# Mutating a nanobody against tubulin-specific chaperone A

Target, tubulin-specific chaperone A from Russulaceae: MSDSAATRRQLKIKAGVVKRYQKELALYRTEVVENERKLRSFTDTAASTNEGESWDVRNAASLVRESENMVRDTTTRLERAAGELEDLLKSAKRNAELEQDPQLRNAETVLAAVSSA

Starting nanobody, numbered sequentially rather than by an antibody scheme: QVKLEESGGGSVQTGGSLRLTCAASGRIFGLYVMGWFRQAPGKEREFVSGISWRDGSTGYADSVKGRFTISRDNAKNTVDLQMNSLKPEDTAIYYCAALVVGDIRPDPSSYDYWGQGTQVTVSS

Folding the sequences together gives this model.
């Protein structure tokens, strides 16, 4: 009884962690794209004016690198969290009391959504 | 946590064809670049081809352009390398690699995940 309740609670918690990282990853991916656009814009301007590398180009390049690092870090965390949820889900499916549990179905939905990101 | 496994290697005669497949057992996210590299005995690992997961843009080493085609299957989570008009110079261990974010890059040290490799041997 309490073991099934504890598993149900852990499914909810771990699904929430996965959802949070997925949301953060989407935001950082958008940031990479925006920063790459800015870098291209400043680079094109510097070339058209025959200026050497400017502070704007260096700054934009730094922002690309930082946002790429955030994508890399968040991807690693999402991979780990999704793996932990998947392992728990497999264990939970062997428990007949949880077979139709809403938290089990929610975990399946959350994991499916990660693959489409 | 992406695990990569290559298959489809083997022996063929000059002019033959092989199709390599790289299967990923983890999740591939939208900014990933997948690449094929190869290493002949006594030589450094070199870039063969790459593909961006999101938009499917591709790149090829000059030595294989026109003969090799990289493609992906999002449903199967695989990347293929169709190798046609094979030459003895193509003999090498072929490796699949994944880069989490960025552009297609020829430098092996940029890639985050690697497969175990599959042998391709092209005889005269």
């Amino acid at each position: 009884m309490s073991d099934s309740a504890a598993t149900r609670r852990q499914l909810k918690i771990k699904a929430g962690v996965v959802k949070r990282y997925q949301k953060e990853l989407a935001l950082y991916r958008t940031e990479v794209v925006e920063n790459e656009r800015k870098l291209r814009s400043f680079t094109d301007t510097a070339a058209s004016t025959n200026e050497g590398e400017s502070w704007d180009v260096r700054n934009a390049a730094s922002l690309v690198r930082e946002s790429e690092n955030m994508v890399r870090d968040t991807t690693t965390r999402l991979e780990r969290a999704a793996g932990e949820l998947e392992d728990l889900l497999k264990s939970a499916k062997r428990n007949a009391e949880l077979e139709q549990d809403p938290q089990l179905r929610n975990a399946e939905t959350v994991l499916a959504a990660v693959s489409s990101a | 946590q992406v695990k990569l496994e290559e298959s489809g290697g083997g022996s063929v005669q000059t002019g033959g064809s092989l199709r390599l497949t790289c299967a990923a057992s983890g999740r591939i996210f939208g900014l990933y670049v997948m690449g094929w590299f190869r290493q002949a005995p006594g030589k450094e690992r070199e870039f063969v081809s790459g593909i961006s997961w999101r938009d499917g843009s591709t790149g090829y080493a000059d030595s294989v352009k026109g003969r090799f085609t990289i493609s992906r299957d999002n449903a199967k989570n695989t990347v293929d390398l169709q190798m046609n008009s094979l030459k003895p110079e193509d003999t090498a261990i072929y490796y699949c690699a994944a880069l989490v974010v960025g552009d297609i890059r020829p430098d092996p040290s940029s890639y985050d995940y690697w497969g175990q490799g599959t042998q391709v041997t092209v005889s005269s």

All structures and outcomes here come from predictions of the interface, not from measurements.

## Valine 101 to threonine

What happens when the binder's valine 101, in CDR3, becomes threonine?

The design underperforms the starting nanobody in silico. Val101 rests against the target's Glu68, Val71 and Arg72, while the mutant has no reliably predicted pose. Threonine is similar in size, so its polar hydroxyl probably suits this patch less than valine's methyl. The start remains the working design.

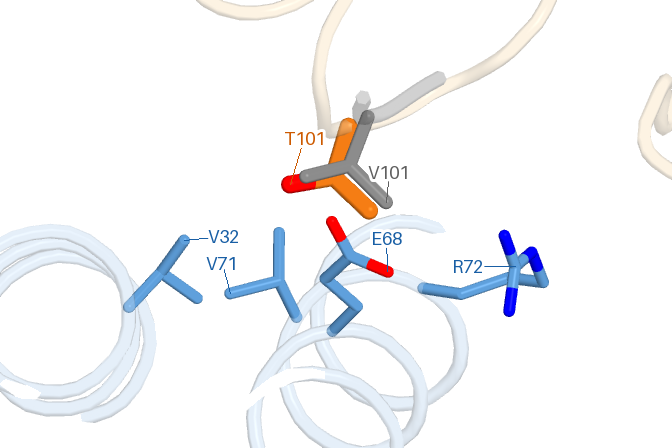
Valine 101 (gray) to threonine (orange), with target Val32, Glu68, Val71 and Arg72 (blue). Only one of the repeated predictions is pictured each time, with dashes for its possible hydrogen bonds; the text goes by what most predictions agree on, which may be fewer bonds.

## Arginine 54 to valine

How does mutating arginine 54 to valine in CDR2 fare?

It underperforms in silico and is dropped. Arg54 has no stable target contact, so the contacts do not explain why the mutant's placement becomes uncertain.

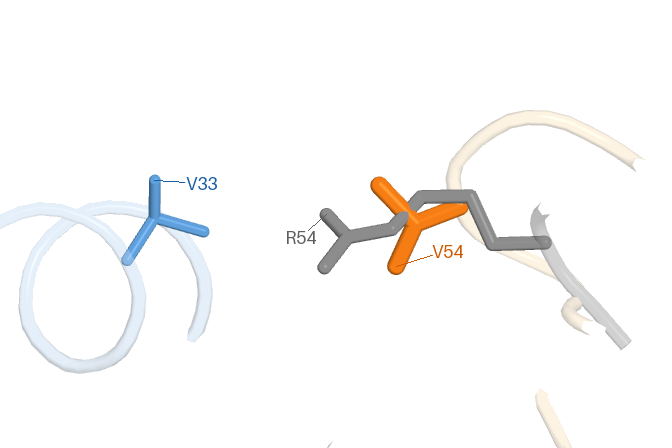
Arginine 54 to valine, near target Val33.

## Valine 101 to arginine

What about valine 101 to arginine?

This design underperforms by a wide margin in silico. Valine's packing against target Glu68, Val71 and Arg72 gives way to an uncertain pose. A long, positive side chain may crowd the site and repel Arg72. Val101 stays.

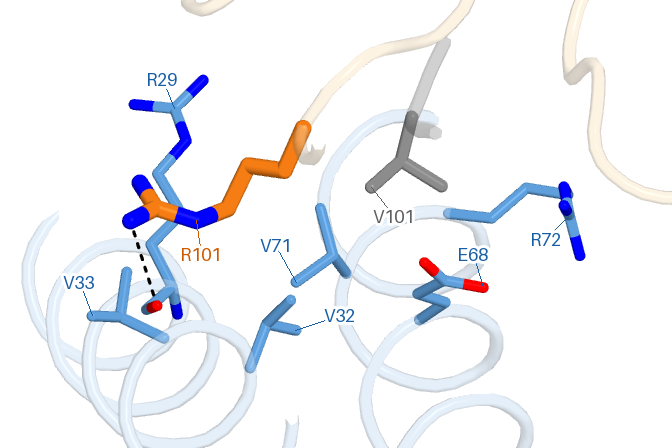
Valine 101 to arginine, with target residues including Glu68, Val71 and Arg72.

## Serine 52 to methionine, arginine 54 to glycine

What follows from mutating serine 52 to methionine and arginine 54 to glycine together?

The pair underperforms heavily in silico and is discarded. Neither original CDR2 residue touches the target consistently, yet the mutant cannot be placed with confidence. Altered loop shape is a possible cause, but neither mutation can be singled out.

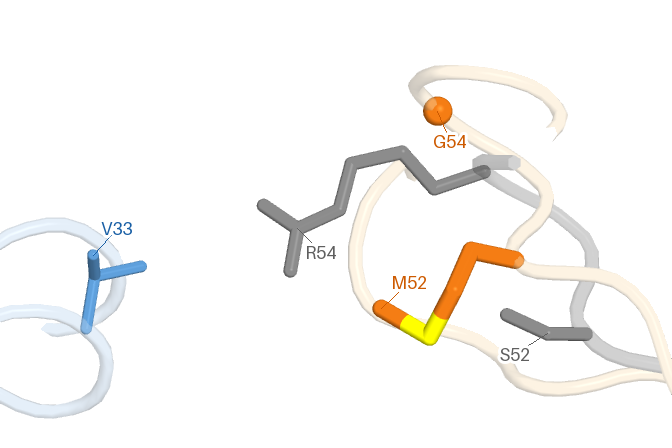
Serine 52 to methionine and arginine 54 to glycine, near target Val33.

## Glycine 30 to arginine

In CDR1, what does glycine 30 to arginine do?

It outperforms the start in silico and becomes the working design. Gly30 only grazes target Arg29 and Ala117. Arg30 lies along target Ser115, Ser116 and Ala117 and hydrogen-bonds to the backbone of Val114, Ser115 and Ala117. A helix's end exposes carbonyl oxygens, which plausibly suit arginine's positive, hydrogen-donating tip.

The loop also rearranges: the binder's Ile28 takes over from Phe29 against target Thr75 and Leu78.

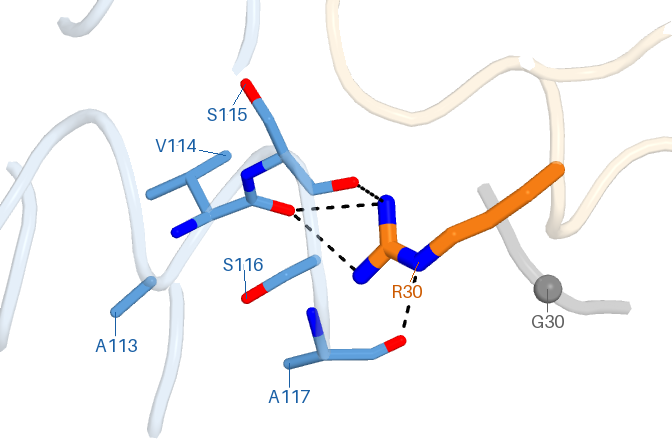
Glycine 30 to arginine beside target Ala113 through Ala117, with the old binder overlaid on the new pose.

## Glycine 26 to histidine, valine 100 to tyrosine

How does the working design respond to glycine 26 to histidine plus valine 100 to tyrosine?

In silico, the result greatly underperforms and is set aside. Gly26 in CDR1 merely brushes target Glu79, whereas Val100 in CDR3 sits against target Arg72 and Thr75 and makes a backbone hydrogen bond to Arg29. No dependable pose remains. Tyrosine may be too bulky, although histidine could also contribute.

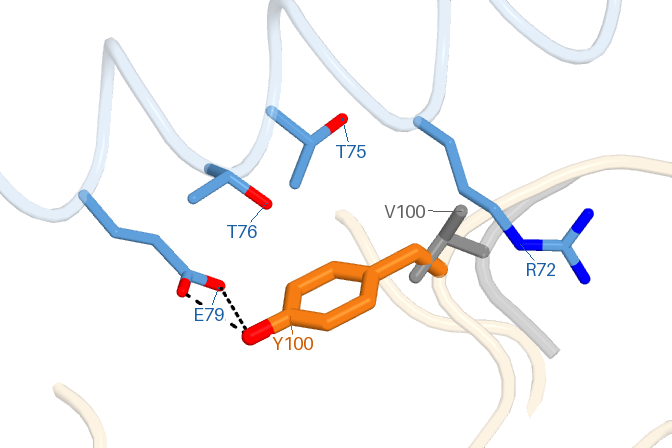
Valine 100 to tyrosine, with target Arg72, Thr75, Thr76 and Glu79.

## Arginine 30 to tyrosine

What is the effect of arginine 30 to tyrosine?

Tyrosine underperforms in silico, so Arg30 stays. The hydrogen bonds to the target's terminal backbone disappear, leaving Tyr30 only glancing contact with target Arg29 and Ala117. The pose shifts, and the binder's Ile28 leaves target Thr75 and Leu78. A new salt bridge from binder Arg54 to target Glu36 apparently cannot compensate.

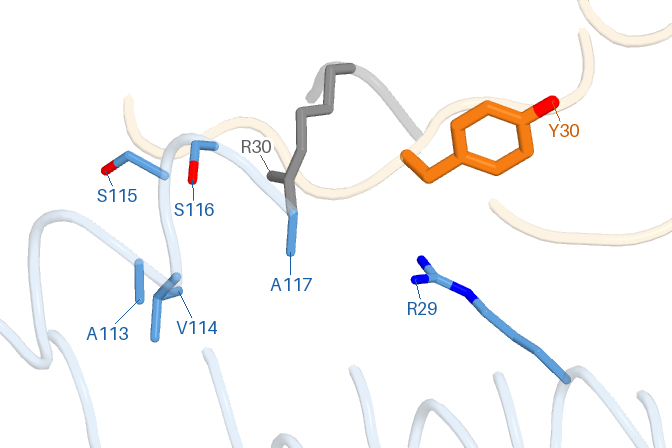
Arginine 30 to tyrosine, with target Arg29 and Ala113 through Ala117.

## Serine 110 to alanine

Where does serine 110 to alanine, in CDR3, leave the design?

It performs about the same in silico and is not adopted. Neither residue holds a contact with the target. The binder's Arg105 loses its salt bridge to target Glu68, suggesting that this bridge matters little.

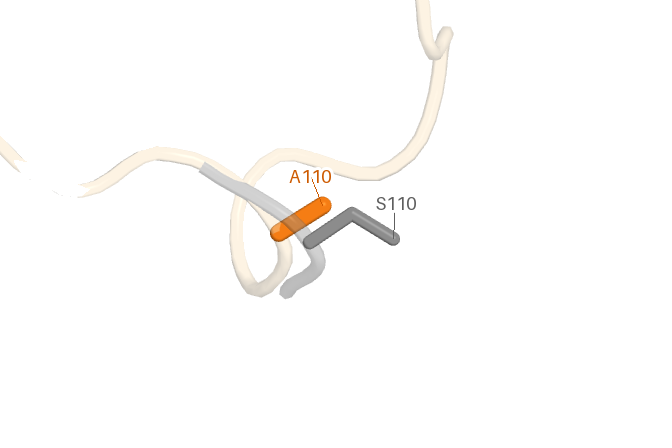
Serine 110 to alanine, with no target residue close enough to draw.

## Arginine 54 to glycine, tyrosine 113 to histidine

What comes of combining arginine 54 to glycine with tyrosine 113 to histidine?

The combination outperforms the working design in silico and replaces it. Arg54 skims target Val33, and Tyr113 in CDR3 skims target Thr76; neither replacement makes a lasting contact. The contacts do not explain the gain, and neither mutation can claim it alone.

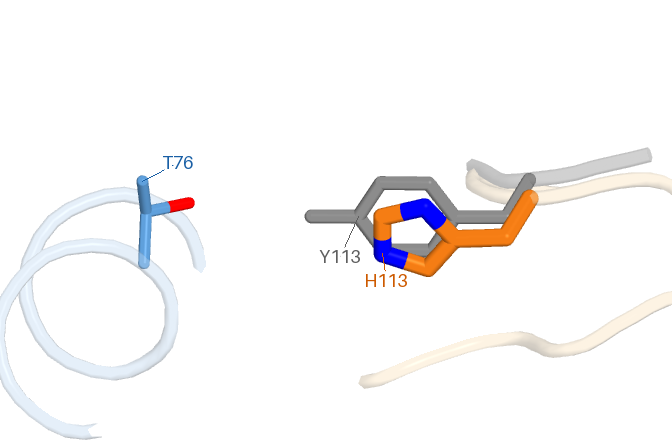
Tyrosine 113 to histidine, near target Thr76.

## Valine 100 to glutamate

How does valine 100 to glutamate compare?

It underperforms sharply in silico, and Val100 is retained. Valine packs against target Arg72 and Thr75, but the mutant has no trustworthy pose. Although glutamate might seem a partner for Arg72, the site probably favors compact nonpolar packing over a partly buried charge.

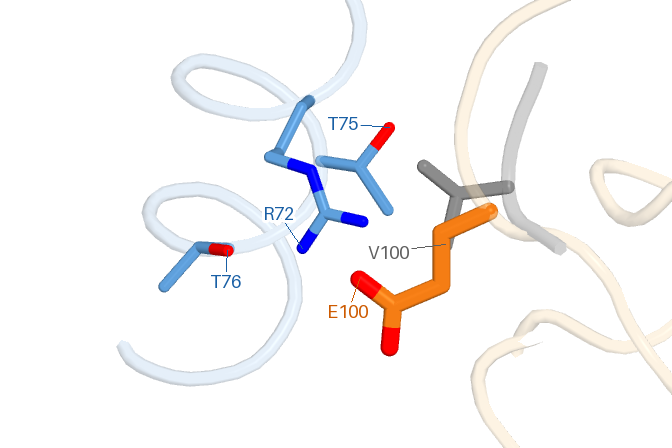
Valine 100 to glutamate, with target Arg72, Thr75 and Thr76.

## Arginine 30 to asparagine

What does arginine 30 to asparagine bring?

The design underperforms substantially in silico and is dropped. Asn30 still touches target Ser115 and hydrogen-bonds to the Ala117 backbone, but lacks arginine's bonds to the Val114 and Ser115 backbone. The binder's Tyr32 also loses its packing against target Thr75. A short, neutral donor seems a poor substitute for arginine's reach and charge.

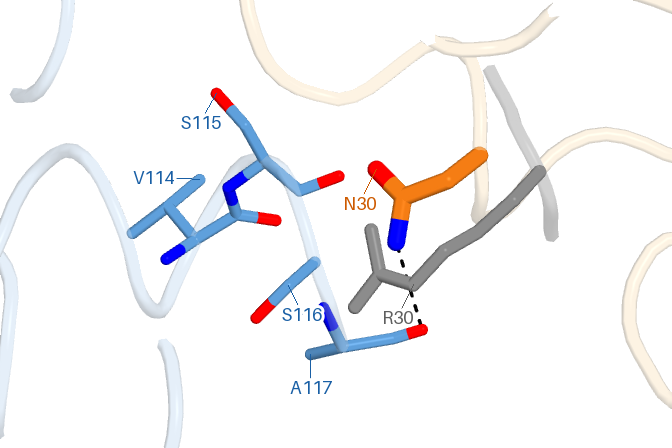
Arginine 30 to asparagine, with target Val114 through Ala117.

## Arginine 30 to glycine, aspartate 55 to glycine, arginine 105 to lysine

What happens with arginine 30 to glycine, aspartate 55 to glycine and arginine 105 to lysine?

Together they underperform by a large margin in silico, and none is kept. Gly30 loses the hydrogen bonds to the target's end, and binder Ile28 loses contacts with target Thr75 and Glu79. Position 55 in CDR2 has no stable contact either way, while Lys105 preserves the salt bridge to target Glu68. Losing Arg30 is the likeliest cause, though it is not isolated here.

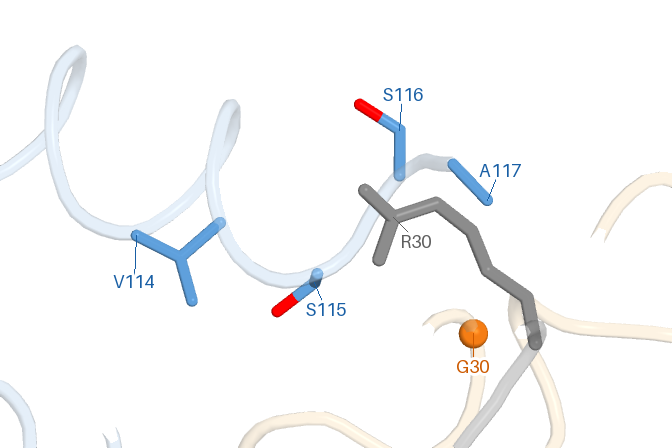
Arginine 30 to glycine, with target Val114 through Ala117.

## Arginine 27 to leucine, tryptophan 53 to glutamine, leucine 99 to valine

How do arginine 27 to leucine, tryptophan 53 to glutamine and leucine 99 to valine fare together?

They outperform the working design in silico, and all are carried forward. Arg27 in CDR1 forms a salt bridge with target Glu86 and hydrogen bonds with Glu79, Leu111 and Ser115; Leu27 only brushes Glu79. Before and after, positions 53 in CDR2 and 99 in CDR3 just graze target Arg29 and Arg72, respectively.

Binder Ile28 trades target Thr75 for Val114, and binder Tyr32 gains packing against target Glu79, while other packing is lost. CDR1 may settle more favorably, but the contacts neither fully explain the gain nor assign it to one mutation.

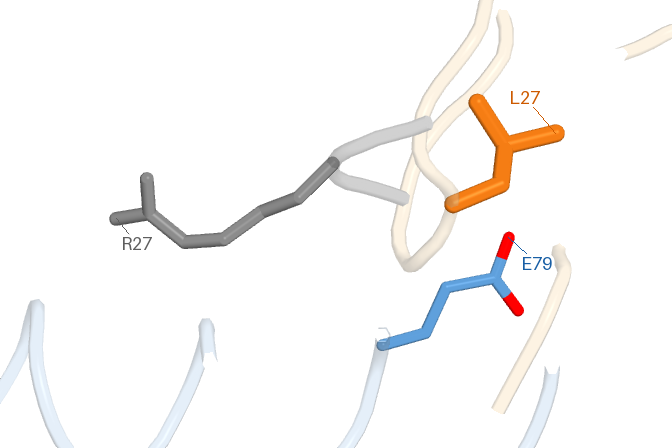
Arginine 27 to leucine near target Glu79, with the old binder overlaid on the new pose.

## Leucine 27 to phenylalanine, isoleucine 28 to valine, valine 99 to methionine

What results from leucine 27 to phenylalanine, isoleucine 28 to valine and valine 99 to methionine?

This design strongly underperforms in silico and is discarded. Phe27, like leucine, hardly meets target Glu79, and Met99 loses valine's faint contact with target Arg72. Val28 keeps isoleucine's contacts with Glu79 but no longer reaches target Leu78 and Val114. That lost hydrophobic packing may matter, as may binder Val100's lost backbone hydrogen bond to target Arg29; the mutations' effects cannot be separated.

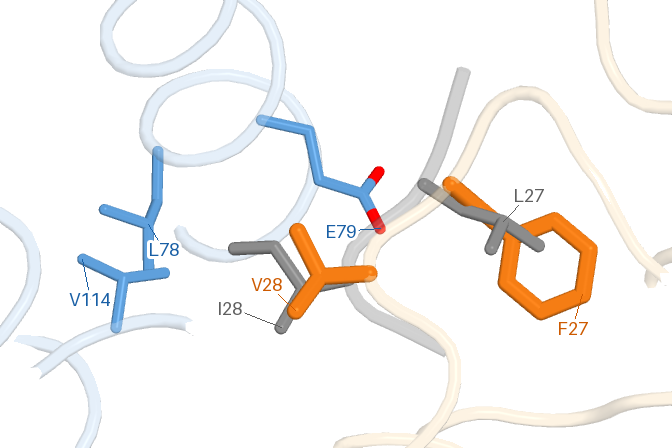
Isoleucine 28 to valine and leucine 27 to phenylalanine, with target Leu78, Glu79 and Val114.

## Leucine 27 to asparagine

What does leucine 27 to asparagine do alone?

It underperforms in silico, so Leu27 stays. Where leucine skims target Glu79, asparagine also skims Ala82, Gly83, Glu86, Val114 and Ser115 without engaging any firmly. Binder Ile28 loses its backbone hydrogen bond to Glu79, and binder Arg30 loses target Ala117, suggesting an indirect cost through the loop.

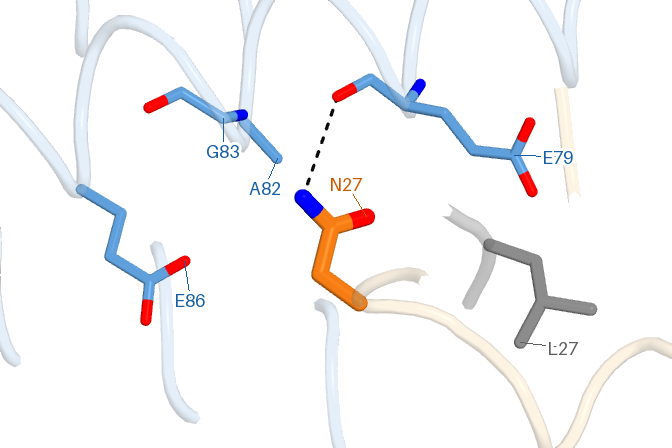
Leucine 27 to asparagine near target Glu79, Ala82, Gly83 and Glu86, with the old binder overlaid on the new pose.

## What the predictions favor

The best design far outperforms the start in silico. It carries arginine 27 to leucine, glycine 30 to arginine, tryptophan 53 to glutamine, arginine 54 to glycine, leucine 99 to valine and tyrosine 113 to histidine.

Its sequence: QVKLEESGGGSVQTGGSLRLTCAASGLIFRLYVMGWFRQAPGKEREFVSGISQGDGSTGYADSVKGRFTISRDNAKNTVDLQMNSLKPEDTAIYYCAAVVVGDIRPDPSSYDHWGQGTQVTVSS

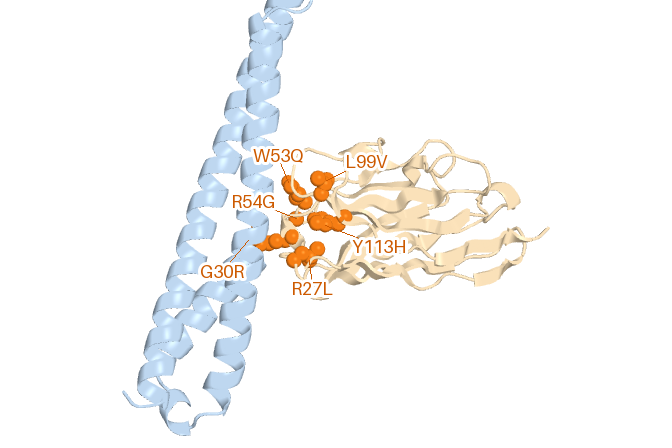
The final complex, with the target pale blue, the binder pale orange and mutated side chains as orange spheres.

CDR1 and CDR3 carry the modelled interface. In CDR1, the predictions favor a long, positive hydrogen-bond donor, Arg30, at the target's terminal backbone, and probably a hydrophobic residue as long as Ile28 against target Leu78 and Val114. Binder Leu31 and Tyr32 add hydrogen bonds to target Arg29 and Glu79, respectively.

In CDR3, they favor compact nonpolar side chains: Val100 against target Arg72 and Thr75, and Val101 against target Glu68, Val71 and Arg72. Binder Asp112 supplies a salt bridge to that same arginine.

The predictions disfavor threonine or arginine at binder position 101, negative charge and possibly bulk at 100, asparagine at 27, and each replacement tried for Arg30.